Mutating an antibody against a bacterial translation initiation inhibitor

Our target is a bacterial protein annotated as a translation initiation inhibitor. The site we are looking at combines two loop regions with nearby helical surface.

Here is the target: MKPKSIHTPNAPQAIGPYSQAICFGDLIFTSGSIALQANGEFVQGGIKEQSEQVMQNLQAVLEASGSGLEYVLKTTCFLADMGDFAVFNEIYAKAFGTHKPARSTIAVKSLPKDALVEVEVIATKKVDSSS

And here is the starting antibody Fv, numbered sequentially along each chain: VH: EVQLQESGPSLVKPSQTLSLTCSVTGDSVSDLRLSWIRKFPGNKLEYMGYINTMGSTLYHPSLKSRISITRDTSKNQHYLQLSSVTTEDTATYYCANIRKNYWGEGTLVTVSA VL: DIVLTQSPATLSVTPGDSVSLSCRASQSISTQLHWYQQKSHESPRLLIKYAKTLESGIPSRFSGSGSGTDFTLSINSVETEDFGMYFCQQRYTAPYTFGGGTKLEIK

Predicted starting complex, target first:
Amino acid sequence: MKPKSIHTPNAPQAIGPYSQAICFGDLIFTSGSIALQANGEFVQGGIKEQSEQVMQNLQAVLEASGSGLEYVLKTTCFLADMGDFAVFNEIYAKAFGTHKPARSTIAVKSLPKDALVEVEVIATKKVDSSS
Amino acid sequence: EVQLQESGPSLVKPSQTLSLTCSVTGDSVSDLRLSWIRKFPGNKLEYMGYINTMGSTLYHPSLKSRISITRDTSKNQHYLQLSSVTTEDTATYYCANIRKNYWGEGTLVTVSA
Amino acid sequence: DIVLTQSPATLSVTPGDSVSLSCRASQSISTQLHWYQQKSHESPRLLIKYAKTLESGIPSRFSGSGSGTDFTLSINSVETEDFGMYFCQQRYTAPYTFGGGTKLEIK
């Protein structure tokens, strides 16, 4: 069984040696998402605006993978400064609703493109509603 | 060590364009978000806007029609232009990287006939 | 725009007094509030980040508290070097804004 690459125009394009996500069986592994828009422009603003865009990007990639935010198993969250955690956490919680994936959150020295936040997820594909 | 230094004219006439330079040493302007902040004579501070590491800008809405923030990576310089100035634009102008807490020394610009 | 209202505008004290400076935001900004000191002829100096975290190199007599809309900077036993302007700033959402400042002056 070979992994399958995922591509969607509804999320930022992969511009290097990576895929937006990889599927292996029912598992989906996304690349880390920063606050780029699908057209390649970086979101202006602070942690609120950037977190919102990151969650939108993950939703788009997951939907293209046959999944959704409600099927996320694990998130890994990288912040440029832990002082942004409270605002990030509010946006994160809103995006997941009642779903509570396993999570790690850490602060890092720097992120690509001067980003304040980067998130990657591991998810599973949606169950077939006809089964 | 990162250092920021503002330079430009100290006197500008009304209706002209205020042009300031921020010279950066110890890091590249392509690796720093660089902001302009000004302090008015009454000790009020205004965050004017920034240019991020990708070259995209964000401006205070009240200044959007008059402000331009740019950079030159070959000269390692960051620029502010503010058009159609009035005496209300008299202020001390700072360049800064707010996240890393780097500030220039500031330069006073007086707008007077 | 998020308006930050600082009070009092001026605070006259004697060295050794303990003081509190207020900053009120026009809407919740969570903990995304920062405090700066500015003395005459100097650049702003960051004191407190994210409402309560002391910046490296800042004396422990400075402390910050609050969340949401109401924030306080406290100085325990003011020293002569502490006189000057104090500003709060929010970076919760653009445009980033400053308060009007509090002048701490010698009585």

At the start, the heavy chain reaches target F42, Q44, G45, K113 and D114, while the light chain lies against target G46, K48, E49 and the patch from D81 to V87. Every structure and outcome here comes from computation, with no assay behind it. We compare each step with the template, meaning the best design so far.

Step 1. We begin with heavy-chain L58P, in CDR-H2, where leucine rests against target Q44. Under this variant, the interaction is predicted to be essentially unaffected, so the template stays. Proline keeps that contact, suggesting that leucine is not required. Elsewhere, heavy-chain Y50 loses its hydrogen bond to target Q44, and light-chain Y50 settles against target D84.

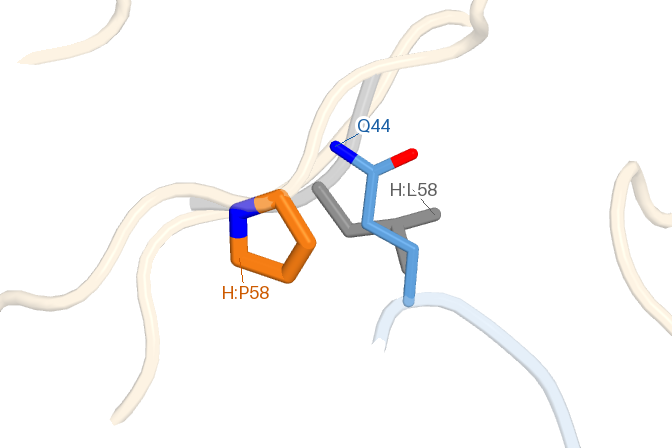
Heavy-chain L58P beside target Q44, with the old binder laid onto the new pose, the old side chain gray, the new one orange and the target blue. Each close-up shows one of several predicted models, with close polar atoms joined by dashes; a bond that most other predictions lack is treated as absent in the text.

Step 2. Next comes light-chain R91N, in CDR-L3, where arginine has no stable contact with the target. The short version: likely no change in binding, and we keep the template. Asparagine only grazes target G46, and heavy-chain R99 loses its salt bridge to target D114, apparently at little cost.

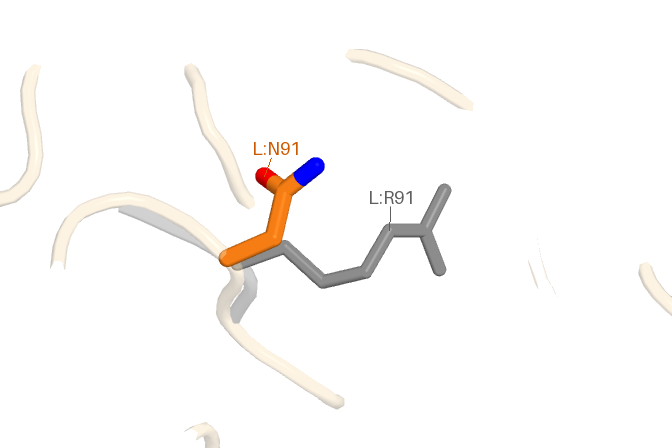
Light-chain R91N, with no target residue near enough to draw.

Step 3. Heavy-chain R99S replaces a CDR-H3 arginine that forms a salt bridge with target D114, hydrogen-bonds to its backbone and leans on target L116. Basically, R99S pushes predicted binding upward, giving us a new template. Serine hardly reaches target D114, but heavy-chain R33 trades its own salt bridge there for backbone hydrogen bonds with target G45 and D114. Heavy-chain Y50 also packs against target Q44. Perhaps removing a bulky side chain lets its neighbours sit better.

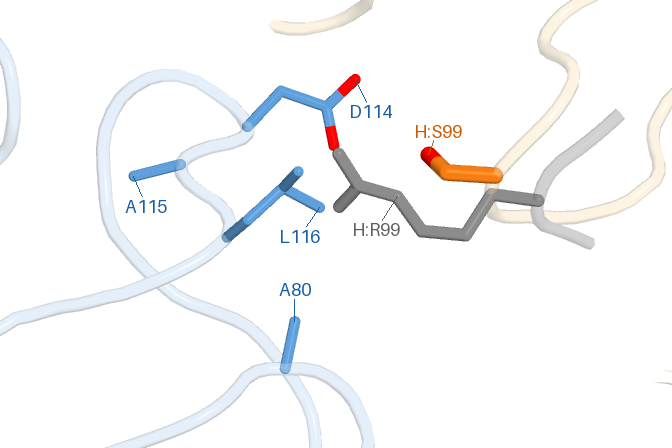
Heavy-chain R99S with target A80, D114, A115 and L116.

Step 4. Now we pair heavy-chain L58S with light-chain Q32T. The leucine touches target Q44; the CDR-L1 glutamine hydrogen-bonds to target D84 and lies against V87. Under this variant, the modelled interaction is strongly disfavoured. Serine still meets target Q44, but threonine only brushes target I47, D84 and V87, and heavy-chain R33 and K100 lose bonds to target D114. Threonine may be too short, though we cannot separate the two mutations.

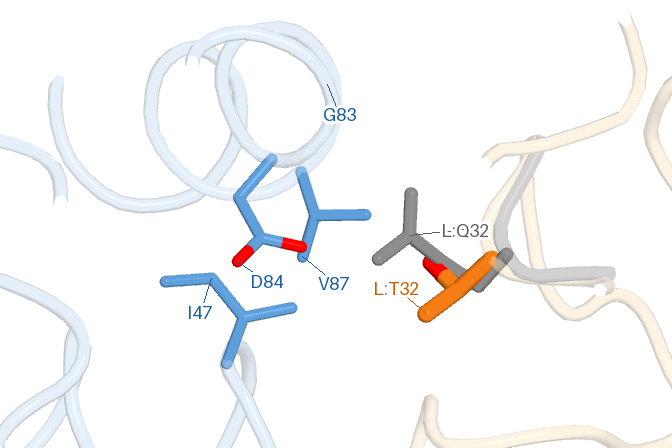
Light-chain Q32T with target I47, G83, D84 and V87.

Step 5. Light-chain T31N changes a CDR-L1 threonine that just grazes target G83. In short, binding is likely better, and this becomes the template. Asparagine hydrogen-bonds to the backbone of target G83. Its amide probably reaches a little farther than threonine's hydroxyl, and a glycine leaves the backbone easy to approach.

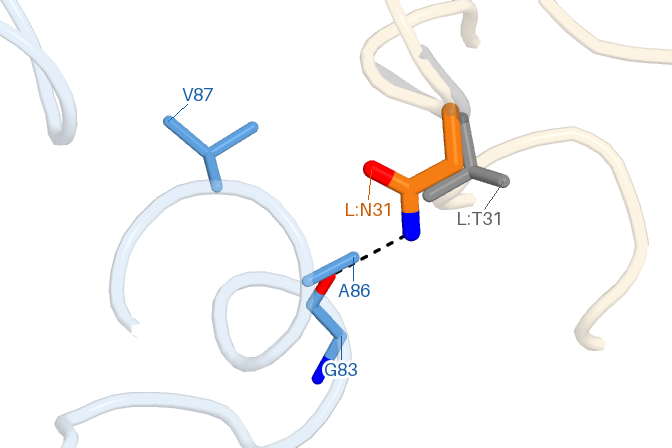
Light-chain T31N with target G83, A86 and V87.

Step 6. Heavy-chain Y50G removes a CDR-H2 tyrosine that lies against target Q44 and hydrogen-bonds to both Q44 and the G45 backbone. This pushes predicted binding sharply downward. Glycine makes no lasting contact. Heavy-chain R33 lets go of target G45 and regains its D114 salt bridge, while heavy-chain T57 loses its bond to target Q44. The tyrosine seems to support the whole grip on this loop.

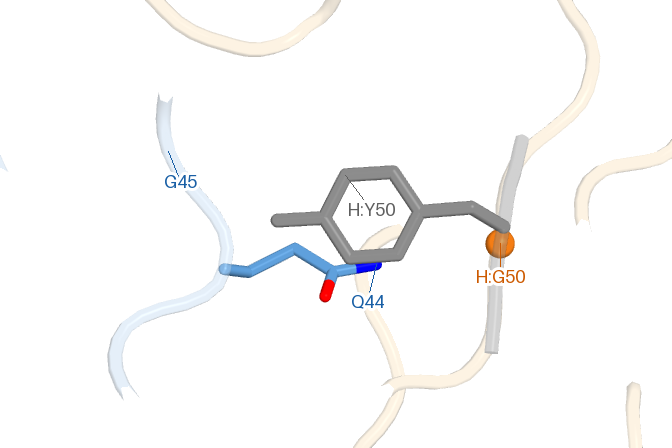
Heavy-chain Y50G with target Q44 and G45.

Step 7. Here we combine heavy-chain D31Y and light-chain Y96L. The CDR-H1 aspartate skims target K113 and D114, and the CDR-L3 tyrosine skims target G45 and G46. With this pair, the interaction is expected to be disfavoured. The new tyrosine hardly touches target D114 and the leucine loses contact, although light-chain R91 gains a salt bridge to target D84. Either mutation could be responsible.

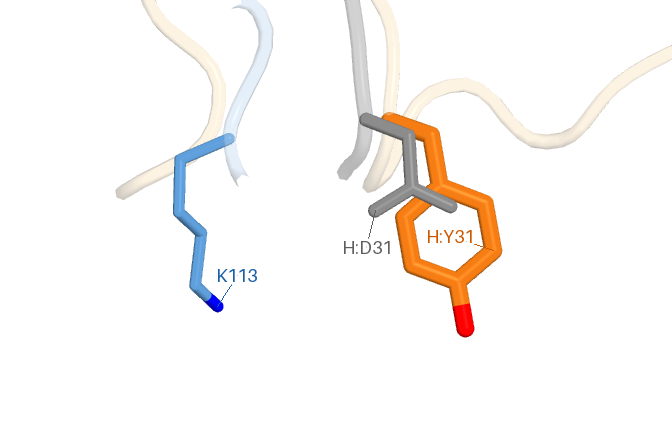
Heavy-chain D31Y with target K113.

Step 8. We turn to heavy-chain R33I and Y50F. Both original side chains hydrogen-bond to the target G45 backbone; the arginine's backbone also bonds to target D114, and the tyrosine bonds to and packs against target Q44. The short version: likely worse binding. Isoleucine keeps the backbone bond and rests on target D114, phenylalanine still covers target Q44, and heavy-chain N52 picks up a bond to Q44. But neither new side chain can donate a hydrogen bond to target G45, a plausible cost of the pair.

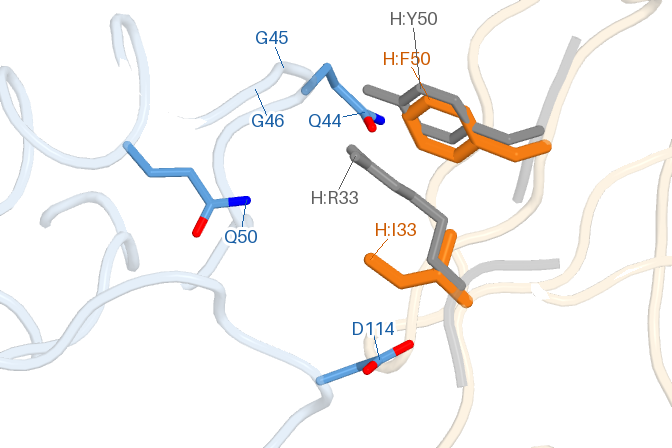
Heavy-chain R33I and Y50F with target Q44, G45, G46, Q50 and D114.

Step 9. Heavy-chain N97S shortens a CDR-H3 asparagine that hydrogen-bonds to target D114. Basically, it moves computed binding downward. Serine makes no consistent contact, and heavy-chain Y50 stops packing against target Q44. Being polar is apparently not enough here; the side chain also needs the reach.

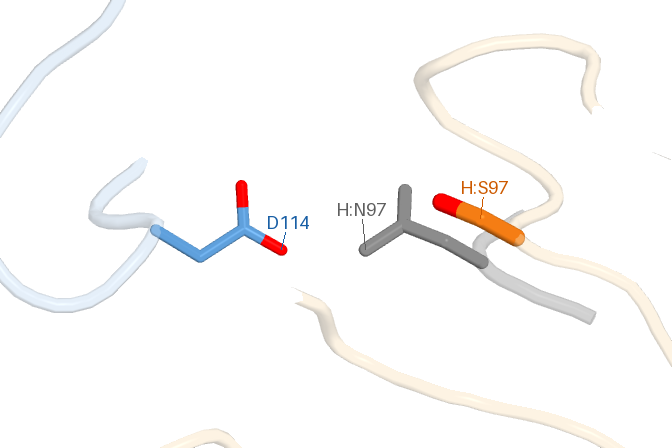
Heavy-chain N97S with target D114.

Step 10. Next are heavy-chain L32Y and T57M. The CDR-H1 leucine grazes target D114, and the CDR-H2 threonine bonds through its backbone to target Q44. Under this variant, the predicted interaction is disfavoured. Both replacements touch those partners only lightly. Heavy-chain M54 comes away from target L36 and F42, and heavy-chain N97 loses its bond to target D114. The added bulk may unsettle these loops, though we cannot say at which position.

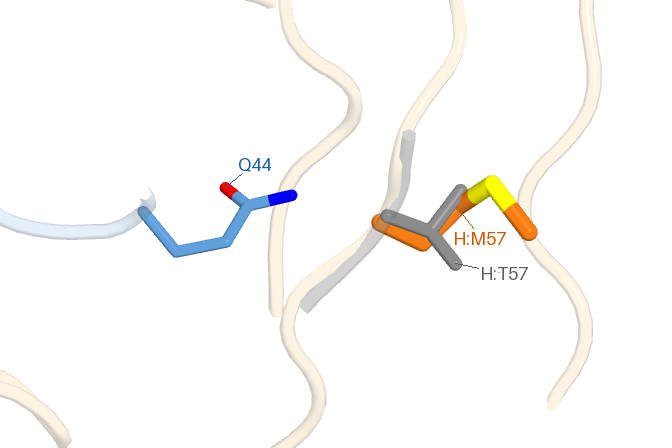
Heavy-chain T57M with target Q44.

Step 11. Light-chain Y50L replaces a CDR-L2 tyrosine that spreads over target D81, G83 and D84 and hydrogen-bonds to D84. In brief, binding is likely much worse. The prediction gives no reliable pose, so we cannot read new contacts. Presumably leucine lacks both the flat ring and the hydroxyl that suit this patch.

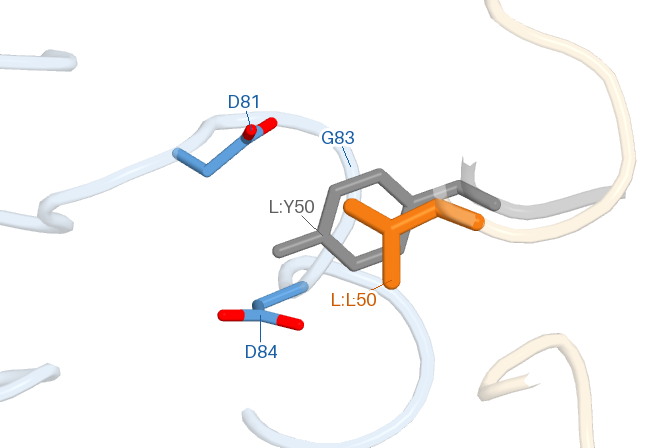
Light-chain Y50L with target D81, G83 and D84.

Step 12. Now take heavy-chain S99G with light-chain Y92F. The serine lightly touches target D114 and L116, and the CDR-L3 tyrosine rests on target K48 and V87. Together they push predicted binding upward, and both enter the template. Glycine has no stable contact, and phenylalanine only brushes target V87. The contacts do not explain the gain, and neither mutation can claim it alone.

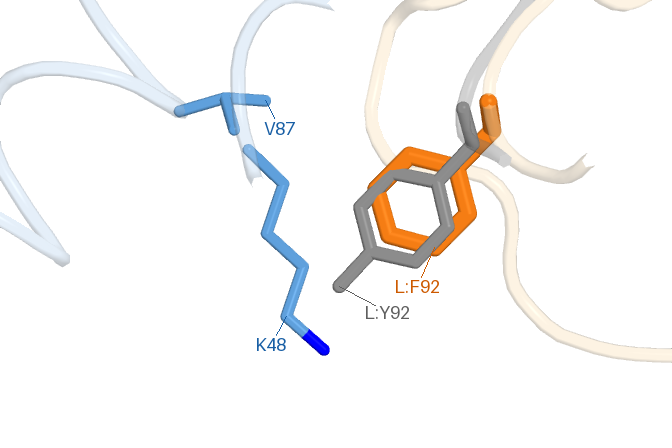
Light-chain Y92F with target K48 and V87.

Step 13. We pair heavy-chain D31N and S56Q. The aspartate grazes target D114, and the CDR-H2 serine hydrogen-bonds to target E41. Under this variant, the modelled interaction is disfavoured. Asparagine skims target K113 and D114. Glutamine keeps the bond to target E41, packs against it and adds a bond to the target F42 backbone. These extra contacts leave the decline unexplained.

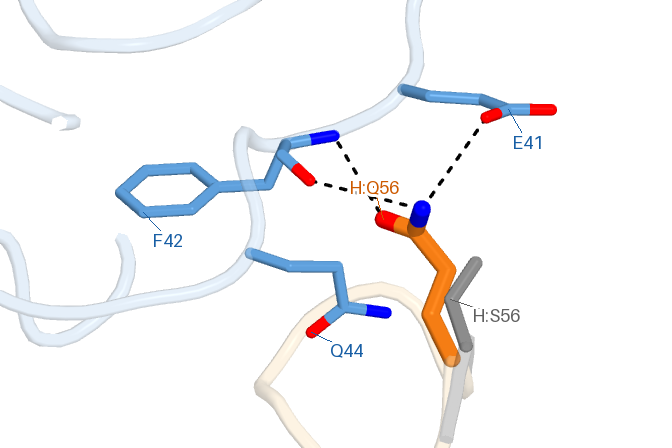
Heavy-chain S56Q with target E41, F42 and Q44.

Step 14. Light-chain Y96I changes the tyrosine that lightly touches target G45 and G46. The short version: likely far worse binding. Isoleucine loses contact, even as light-chain F92 meets target K48 and light-chain T93 bonds to target E49. Leucine also lost contact here in step 7, so the tyrosine may fill space or support the loop in a way these aliphatic side chains cannot.

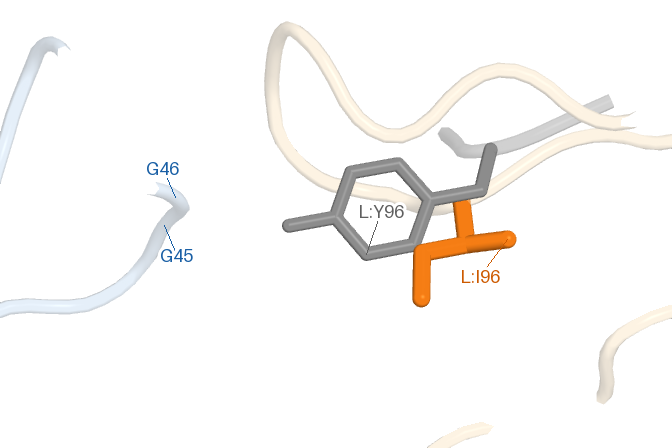
Light-chain Y96I with target G45 and G46.

Step 15. Heavy-chain T53D replaces a CDR-H2 threonine that lies against target K113 and hydrogen-bonds to its backbone. Basically, T53D drives predicted binding steeply downward. Aspartate still touches target K113 but bonds to the D114 backbone instead. Heavy-chain R33 loses its bond to target G45 and heavy-chain K100 its salt bridge to target D114, despite some new light-chain contacts. A negative charge so near target D114 is a plausible cause.

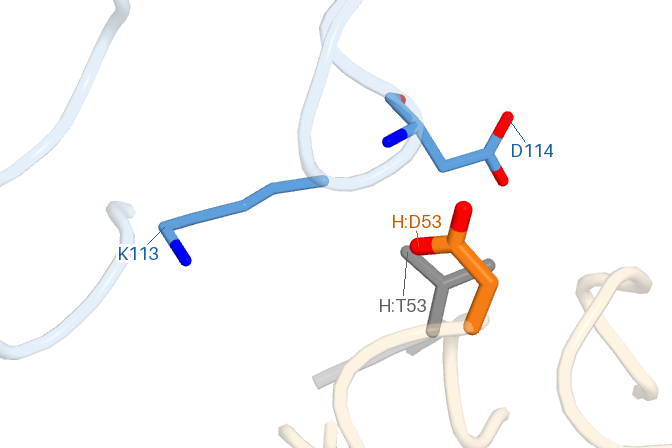
Heavy-chain T53D with target K113 and D114, the old binder laid onto the new pose.

Step 16. Heavy-chain S56Q now comes with heavy-chain I98L. The serine bonds to target E41, and the CDR-H3 isoleucine has no lasting target contact. Under this variant, the interaction is expected to be about the same, so the template stays. Glutamine repeats its contacts with target E41 and F42, leucine makes none, and heavy-chain M54 leaves target L36. This hints that D31N was the liability in step 13, though neither was tested alone.

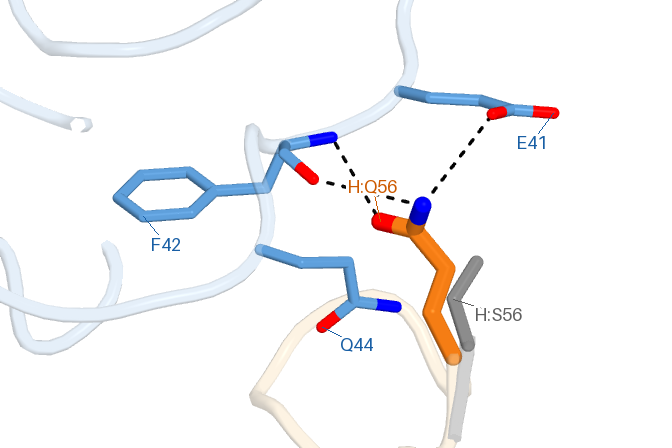
Heavy-chain S56Q with target E41, F42 and Q44.

The best design is therefore the template from step 12, carrying heavy-chain R99G with light-chain T31N and Y92F. It is predicted to bind far better than the start, with a confidently modelled interface.

Here is its sequence: VH: EVQLQESGPSLVKPSQTLSLTCSVTGDSVSDLRLSWIRKFPGNKLEYMGYINTMGSTLYHPSLKSRISITRDTSKNQHYLQLSSVTTEDTATYYCANIGKNYWGEGTLVTVSA VL: DIVLTQSPATLSVTPGDSVSLSCRASQSISNQLHWYQQKSHESPRLLIKYAKTLESGIPSRFSGSGSGTDFTLSINSVETEDFGMYFCQQRFTAPYTFGGGTKLEIK

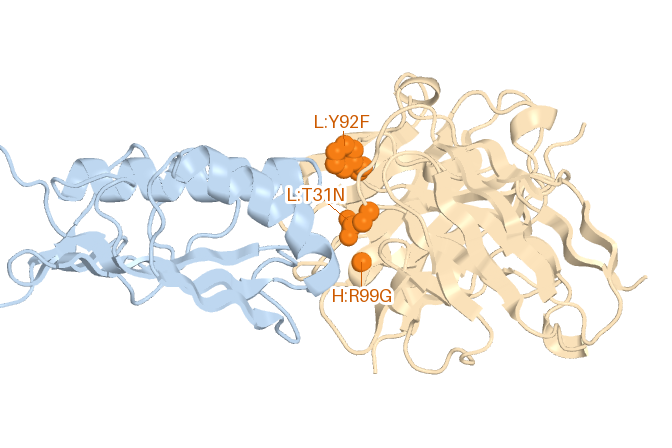
The final complex, with the target pale blue, the binder pale orange and side chains that differ from the start as orange spheres.

So what does this target want? At target Q44 and G45, the predictions favour hydrogen bonds from heavy-chain Y50 and R33 and the backbone of heavy-chain T57, with light-chain Y96 kept alongside. Around target K113 and D114, they favour neutral threonine at heavy-chain 53, asparagine at 97 and a small residue at 99. In the model, heavy-chain K100 supplies the salt bridge to D114, and heavy-chain M54 covers target L36, F42 and K113. On the patch from target D81 to V87, they favour tyrosine at light-chain 50 and amides at 31 and probably 32, with light-chain K49 pairing with target D81.

The predictions argue against stripping the rings from either chain's Y50 or light-chain Y96, shortening heavy-chain N97, or placing aspartate at heavy-chain 53. And they do not simply reward more contacts: the favoured design gives up the salt bridges from heavy-chain R33 and R99, and makes several hydrogen bonds to the target's backbone.